# A nanobody against a Hymenobacter STAS/SEC14 domain-containing protein

Target sequence: MPFSSPSETLYFSNAALQLTHDPAGGYLRLRWTPKGGTEAELRAAYQQVQQAMQHFRTGRTMSIHQERPLIPVAVQQWLATEWIPGSVRLAGYSHCAIVESHNPMARLASQGVALSAPASLAFRHFPTEADADAWLRA

Starting nanobody sequence: QVQLVEYGGGSVQAGGYLRLSCVASGSTSSINVMGWYRQAPGKERELVASINIFGITYYADSVKGRFTISRDNAKNTVYLQMNSLKPEDTAVYYCAASLSGRYPTDYWGQGTQVTVSS

Co-folded model of the target and the binder:
Amino acid sequence: MPFSSPSETLYFSNAALQLTHDPAGGYLRLRWTPKGGTEAELRAAYQQVQQAMQHFRTGRTMSIHQERPLIPVAVQQWLATEWIPGSVRLAGYSHCAIVESHNPMARLASQGVALSAPASLAFRHFPTEADADAWLRA
Amino acid sequence: QVQLVEYGGGSVQAGGYLRLSCVASGSTSSINVMGWYRQAPGKERELVASINIFGITYYADSVKGRFTISRDNAKNTVYLQMNSLKPEDTAVYYCAASLSGRYPTDYWGQGTQVTVSS
Repeated sequence: MPFSSPSETLYFSNAALQLTHDPAGGYLRLRWTPKGGTEAELRAAYQQVQQAMQHFRTGRTMSIHQERPLIPVAVQQWLATEWIPGSVRLAGYSHCAIVESHNPMARLASQGVALSAPASLAFRHFPTEADADAWLRA
Repeated sequence: QVQLVEYGGGSVQAGGYLRLSCVASGSTSSINVMGWYRQAPGKERELVASINIFGITYYADSVKGRFTISRDNAKNTVYLQMNSLKPEDTAVYYCAASLSGRYPTDYWGQGTQVTVSS
């Protein structure tokens, strides 16, 4: 079921990502595009996510991977070793709800990042946005 | 462009074993995940096992403990060791690869028949 919030606001957009804030749910929505982006566009998008966590004072994210291209290995390594630890430390990153890719092979591609996440970051996968929303609101 | 060629299919008795291999050629540097699907007559194609570039694996419940996927990144080859085969494993087995940076791009082999007789 498609999901949206009437008070949701656009914070950032580039070729790879539409980033919105859902004030009713208290979380950021990361809607990754099927076209994807360059490594530079992906890194810029993730830095904007960290900035948005600071701006809105929320460490809760919904990352929507239903049509997301596989993330390049270099970006996955950077996420695991730099971006996630930095976001936990600097922005209070606490919850990552993954709305799973439609492609079952793609679902495996990102598991290295999840397995490397610090224990303070709750990482969970969901089949739908509605399921992820329920978890993030609880 | 990526091409996938499967090897190692055949007929065996229940309890036997087979090893499938799949060699990728072409523009292989962007391959992230390789895996095996199977399709039995009258059934939908199902993911059997997959392995990402970091060596993290997935197995369908029906094959856990019996099948082992492995990967040689230098040879762009994925292997499926199939032990303790059952008649229910009879299917056409397809190699698949998913590439970094694009979606929905999966490449498929032509398939290889595996037949397990009771």

The site on this STAS/SEC14 domain-containing protein combines helix and loop. A largely nonpolar helical face presents Pro104, Met105, Ala106, Leu108, Ala109, Gly112 and Leu115. Beside it runs the target's loop from Gln66 to Pro72, followed by helical Val73 and Gln76, while another loop contributes Pro34 and Lys35.

All structures and outcomes here are computed rather than measured, and come from assessing the interface in predicted complexes. A script chooses the edits, and each trial is built on, and compared with, the best design so far. Numbering is sequential along each chain and follows no antibody scheme. The binder's three recognition loops are CDR1, CDR2 and CDR3.

## CDR contacts around target Leu70 and Met105

Trial 1. Does S100P, in CDR3, improve recognition of the target?

Prediction: No, recognition is expected to be far worse. Binder Ser100 only grazes target Leu70, Ile71 and Pro72. Proline restricts the backbone and removes a hydrogen-bond donor, but the variant cannot be placed reliably on the target, so no contacts explain the loss.

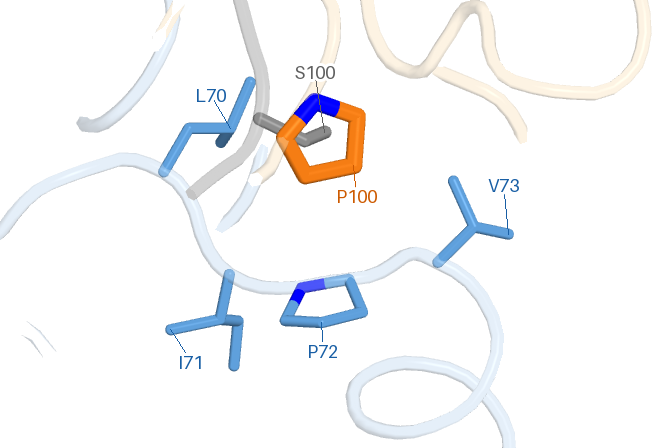
S100P near target Leu70, Ile71 and Pro72, with the old side chain gray, the new one orange and target residues blue. Throughout, dashed lines are the polar contacts of just the one model drawn; a bond that most other predictions lack is treated as absent in the text.

Trial 2. Is V33I, in CDR1, an upgrade?

Prediction: No, a predicted downgrade. Binder Val33 rests against Met105 and Ala109 on the target helix. Isoleucine's extra carbon may be awkward to accommodate in this design, though its modelled placement is too uncertain to confirm that.

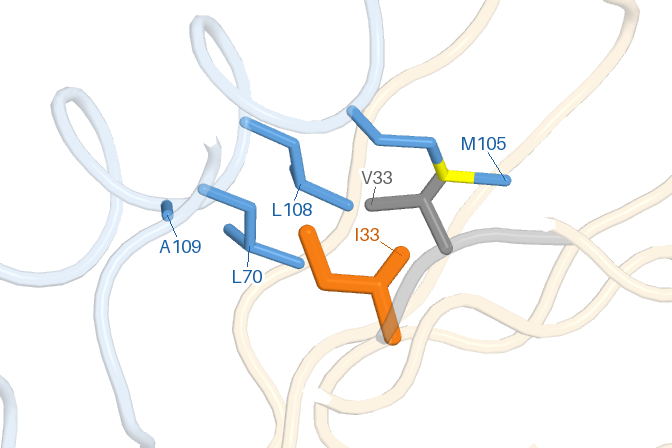
V33I beside target Leu70, Met105, Leu108 and Ala109.

Trial 3. Is the variant with V33A in CDR1 and N52H and I53F in CDR2 an improvement over the best design so far?

Prediction: No, computed binding takes a step backward, and the starting design stays. Alanine shortens the binder side chain that meets target Met105 and Ala109. Histidine replaces binder Asn52, which touches target Leu108 and hydrogen-bonds to its backbone, and phenylalanine adds bulk where binder Ile53 meets target Val73. No dependable complex emerges, and the three effects cannot be separated.

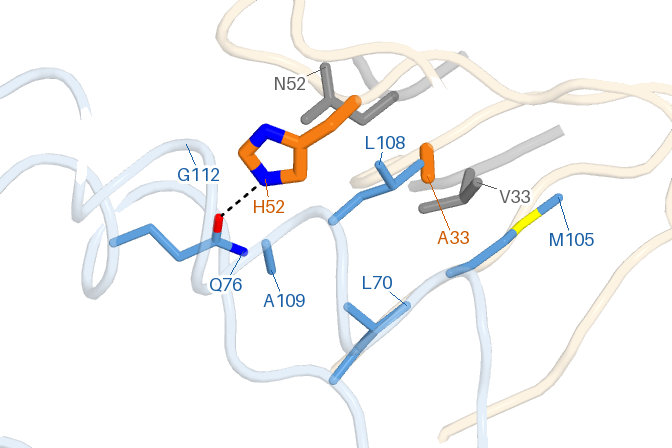
N52H and V33A with target Met105, Leu108, Ala109 and Gly112.

Trial 4. How do N32Q in CDR1 and S98L and S100P in CDR3 affect the bound state?

Prediction: The modelled bound state is greatly stabilised, and all three edits are carried forward. Binder Asn32 lies against target Leu70 and Ala109. The longer Gln32 touches target Leu70 and Val73 and hydrogen-bonds to Gln76 and the Ile71 backbone. Binder Ser98 hardly reaches target Leu70 and Met105, whereas Leu98 nestles against both and Ala106. Binder Pro100 makes only glancing contact.

Elsewhere, binder Val33 and Tyr58 gain contact with target Leu108, and binder Leu47 with target Met105. Hydrogen bonds from binder Gly101 and Tyr103 to the target backbone, at Leu70 and Gln66 respectively, are lost. Longer polar reach and fuller nonpolar packing plausibly outweigh those losses, but no single edit can take the credit. S100P, harmful alone, is at least tolerated in this company.

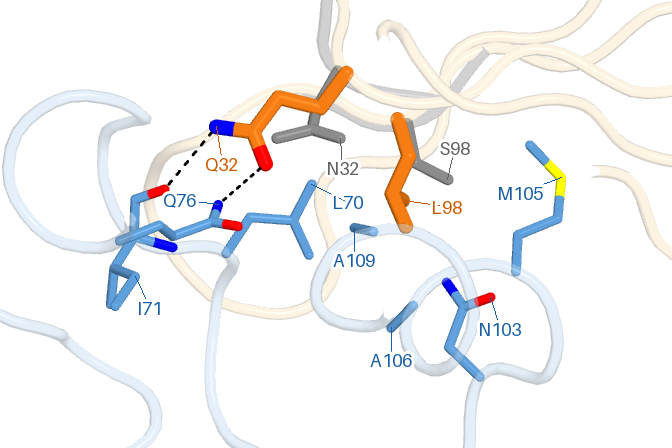
N32Q and S98L among target Leu70, Ile71, Gln76, Met105 and Ala106.

## CDR2 at the helix and CDR3 along the loops

Trial 5. Is the variant with T57V and Y58V in CDR2 and L99F in CDR3 a gain, a loss or neutral for binding?

Prediction: A large computed loss. Binder Tyr58 leans on target Leu108, while binder Thr57 and Leu99 only brush target Leu108 and Leu70, respectively. Exchanging the tyrosine ring for a short valine may uncover Leu108, but the variant has no trustworthy bound structure, and the other edits may contribute.

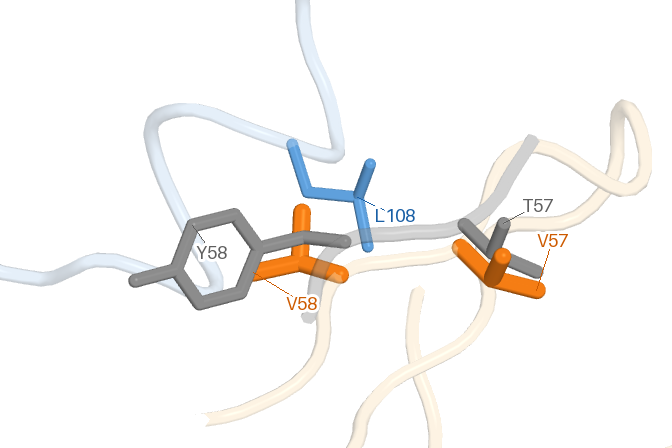
Y58V and T57V next to target Leu108.

Trial 6. Would dropping P104G, in CDR3, from the panel mean missing a better binder?

Prediction: Yes, it is predicted to bind better, and it joins the best design so far. Neither proline nor glycine at binder position 104 touches the target consistently, and binder Val33 loses its contact with target Leu108, so the contacts do not explain the gain. Glycine's backbone freedom may let CDR3 settle more comfortably.

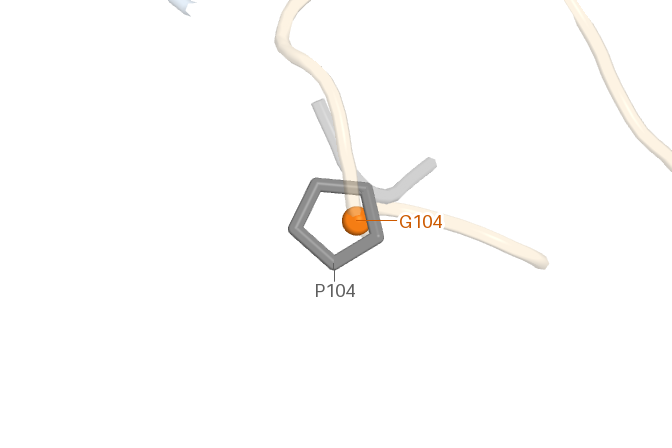
P104G, with no target residue close enough to be drawn.

Trial 7. Do Q32E in CDR1 and L98D and Y103R in CDR3 improve recognition?

Prediction: No, predicted recognition worsens sharply, and the binder's position becomes uncertain. Glutamate cannot donate side-chain hydrogen bonds as binder Gln32 can near target Ile71 and Gln76. Aspartate puts a charge where binder Leu98 meets nonpolar target Leu70, Met105 and Ala106. Arginine replaces binder Tyr103, which in the best design so far lies against target Pro34, Glu67 and Pro69 and hydrogen-bonds to the backbones of Pro34 and, once again, Gln66. Any of these changes could be costly.

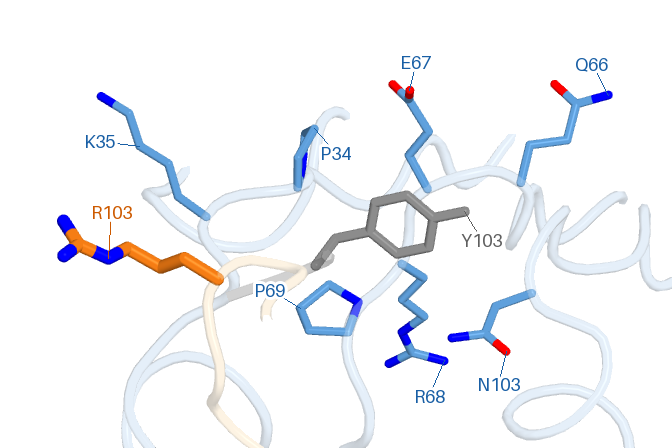
Y103R, with the variant laid onto the earlier design's pose, near target Pro34, Gln66, Glu67 and Pro69.

Trial 8. Is the CDR3 combination A96P, R102Y and Y103V an upgrade?

Prediction: No, a steep downgrade in modelled binding. Binder Ala96 touches target Met105, binder Arg102 lies along target Lys35, and binder Tyr103 spans two target loops. Proline could distort the base of CDR3, tyrosine is stiffer than arginine, and valine lacks tyrosine's reach. Without a reliable complex, these remain possibilities.

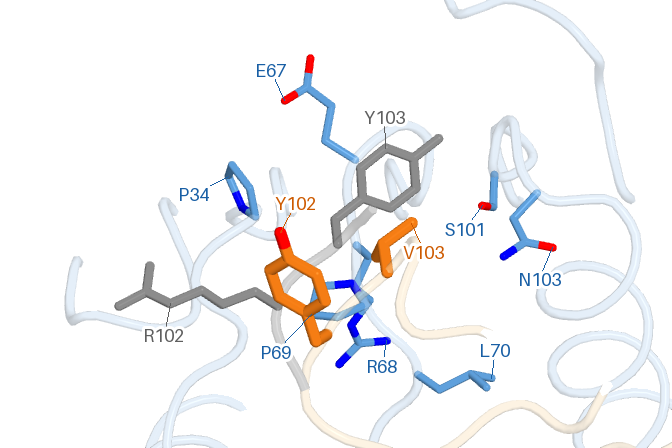
Y103V and R102Y near target Pro34, Glu67, Arg68 and Pro69.

Trial 9. Is the variant with I56L in CDR2 and L99Y and G101Y in CDR3 an improvement over the best design so far?

Prediction: No, it is a long step backward in predicted binding. Binder Ile56 contacts target Leu108, Gln111 and Leu115, while the differently branched leucine keeps only Gln111 and Leu115. Both new tyrosines merely skim the target loop around Leu70, like the residues they replace. Binder Tyr58 also leaves target Leu108, and binder Arg102 leaves target Lys35. The variant seems to add bulk while giving up useful packing.

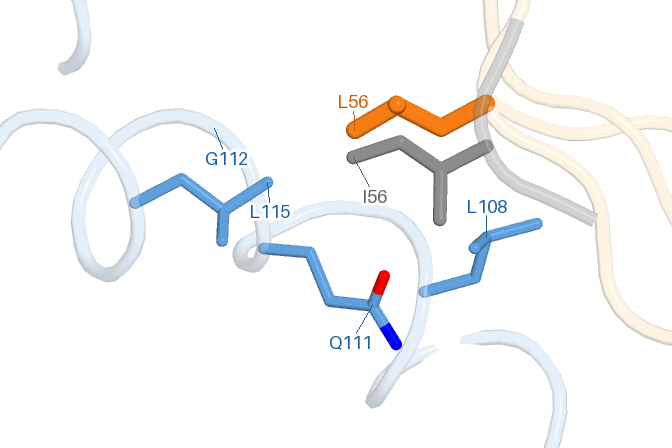
I56L beside target Leu108, Gln111, Gly112 and Leu115.

## The Leu108 face and its neighbouring loops

Trial 10. How does V33I, now made on the best design so far, affect the bound state?

Prediction: Its computed stability is essentially unaltered, and Val33 stays. Binder Ile33 keeps target Met105 and trades Ala109 for Leu70 and Leu108. Meanwhile, binder Asn52 loses its hydrogen bond to target Leu108, binder Ile56 leaves that same residue, and binder Phe54 leaves target Gly112. Gains in CDR1 appear to be offset in CDR2. The same edit is harmful in trial 2, so its effect depends on the surrounding design.

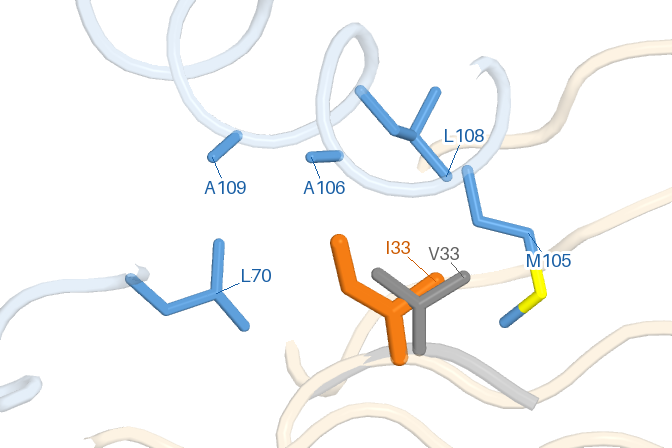
V33I among target Leu70, Met105, Leu108 and Ala109.

Trial 11. Do S50D and N52D in CDR2, with Y103R in CDR3, amount to a gain, a loss or a neutral change?

Prediction: A large loss in expected binding, with no credible bound arrangement. Binder Ser50 sits at the edge of target Met105 and Leu108, and binder Asn52 hydrogen-bonds to the Leu108 backbone. Two aspartates would bring negative charge to a nonpolar face and remove asparagine's donor. Their cost cannot be separated from that of replacing binder Tyr103.

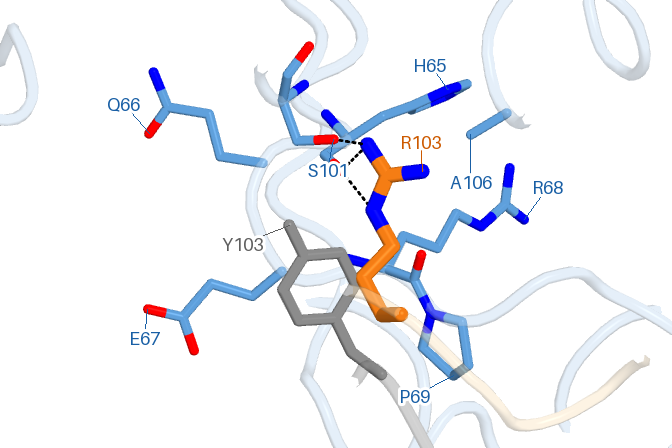
Y103R near target Gln66, Glu67, Arg68 and Pro69.

Trial 12. Would setting aside the CDR3 variant with L98S, Y103R and G104P mean missing a better binder?

Prediction: No, predicted binding declines severely. Two edits restore starting residues, removing the binder leucine that covers target Leu70, Met105 and Ala106 and stiffening binder position 104, which has no lasting target contact. The third removes the ring beside target Pro34 and Pro69. All could contribute, but the new contacts cannot be modelled with confidence.

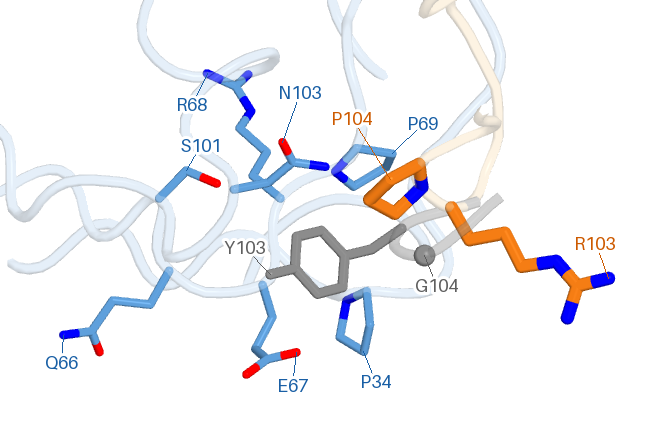
Y103R and G104P near target Pro34, Glu67, Pro69 and Asn103.

Trial 13. Do Q32K, F54V and R102Q, one in each CDR, improve recognition?

Prediction: No, modelled recognition is much worse. Lysine replaces binder Gln32's amide, which can both donate and accept hydrogen bonds, with a charged group that only donates. Valine shrinks binder Phe54 opposite target Gly112, and glutamine shortens binder Arg102 beside target Lys35. The variant finds no convincing placement, leaving the cause unresolved.

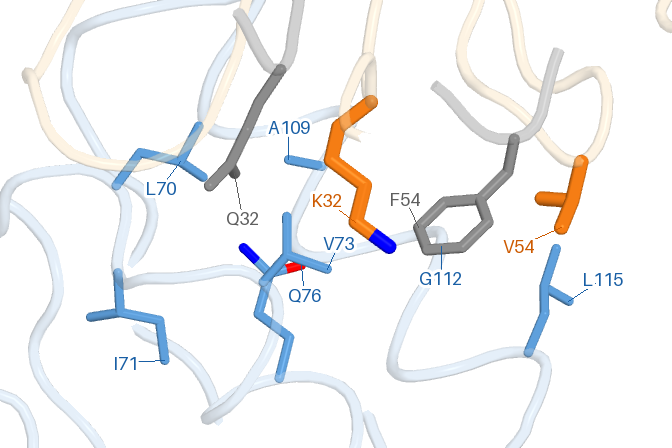
Q32K and F54V with target Ile71, Val73, Gln76 and Gly112.

## CDR3 side chains and their surroundings

Trial 14. Is T105I an upgrade?

Prediction: No, more of a sidegrade in computed binding, and it is not kept. Neither threonine nor isoleucine at binder position 105 holds a steady contact, so the added nonpolar surface apparently finds no partner. Binder Pro100 gains contact with target Pro72, while binder Tyr58 loses target Leu108.

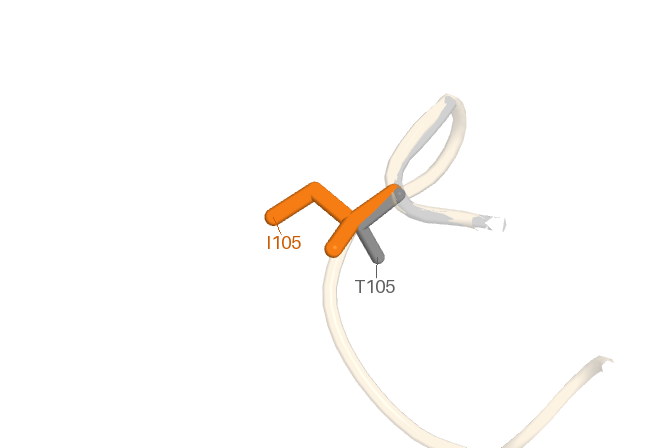
T105I, with no target residue near enough to be drawn.

Trial 15. Is Y103R alone an improvement over the best design so far?

Prediction: No, it is a major step backward in predicted binding. Binder Arg103 forms a salt bridge with target Glu67 and a backbone hydrogen bond to target Asn103, and binder Gly101 regains its bond to target Leu70. However, tyrosine's packing against target Pro34 and Pro69 disappears, along with the hydrogen bonds to Pro34 and Gln66.

Binder Pro100 and Arg102 also lose target Ile71 and Lys35, respectively, and binder Asp106 loses its hydrogen bond to target Asn103. This suggests that tyrosine seats CDR3 across both target loops in a way that a charge pair cannot replace. Y103R could account for the outcomes of trials 7, 11 and 12, so those say little about its companion edits.

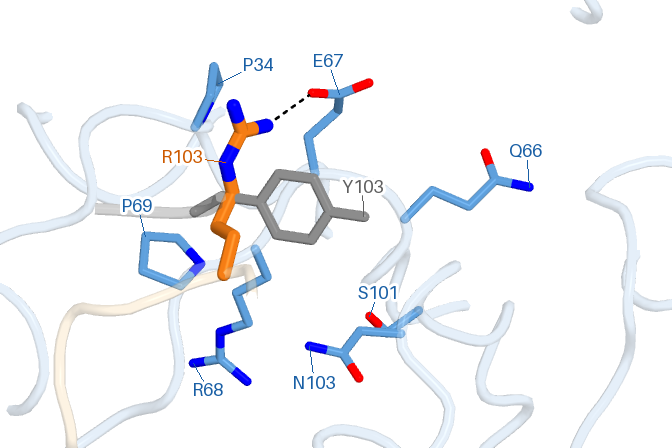
Y103R among target Pro34, Gln66, Glu67, Pro69 and Asn103.

Trial 16. What is the impact of L98M on the bound state?

Prediction: Its modelled stability is about the same, and Leu98 stays. Binder Met98 preserves leucine's contacts with target Leu70, Met105 and Ala106 and also reaches Asn103. The patch appears to accept either nonpolar side chain, with no evident benefit from the added contact.

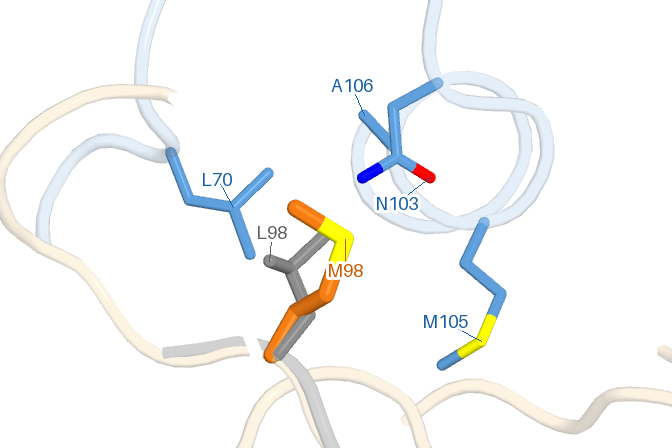
L98M beside target Leu70, Asn103, Met105 and Ala106.

## The whole interface

The best design overall comes from trial 6 and carries N32Q, S98L, S100P and P104G. It is predicted to bind far better than the start, and its interface is modelled with confidence.

Final sequence: QVQLVEYGGGSVQAGGYLRLSCVASGSTSSIQVMGWYRQAPGKERELVASINIFGITYYADSVKGRFTISRDNAKNTVYLQMNSLKPEDTAVYYCAALLPGRYGTDYWGQGTQVTVSS

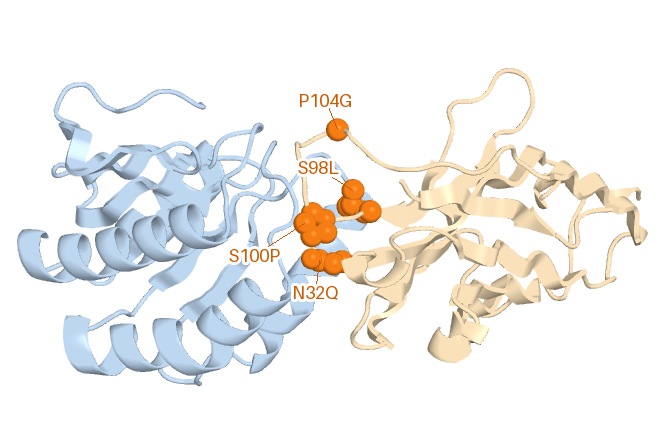
The final complex, with the target pale blue, the binder pale orange and side chains that differ from the start as orange spheres.

The predictions favor a binder that covers the target's Leu70 and helical face with nonpolar side chains. Leucine or methionine serves at binder position 98, joined around target Met105 by binder Val33, Tyr37, Leu47 and Ala96. Binder Phe54, Ile56 and Tyr58 continue along the helix. Neutral amides at binder positions 32 and 52 supply hydrogen bonds, although neither position is tested alone.

In CDR3, the predictions favor tyrosine over arginine at position 103, where it bridges the target's loops, and glycine over proline at 104. They argue against trading that tyrosine for a salt bridge, and against assuming that Pro100 or Ile33 behaves alike in every design. More tentatively, since the evidence comes from combined edits, they disfavor charge against the nonpolar face, smaller replacements for the CDR2 aromatics, and large rings at binder positions 99 and 101.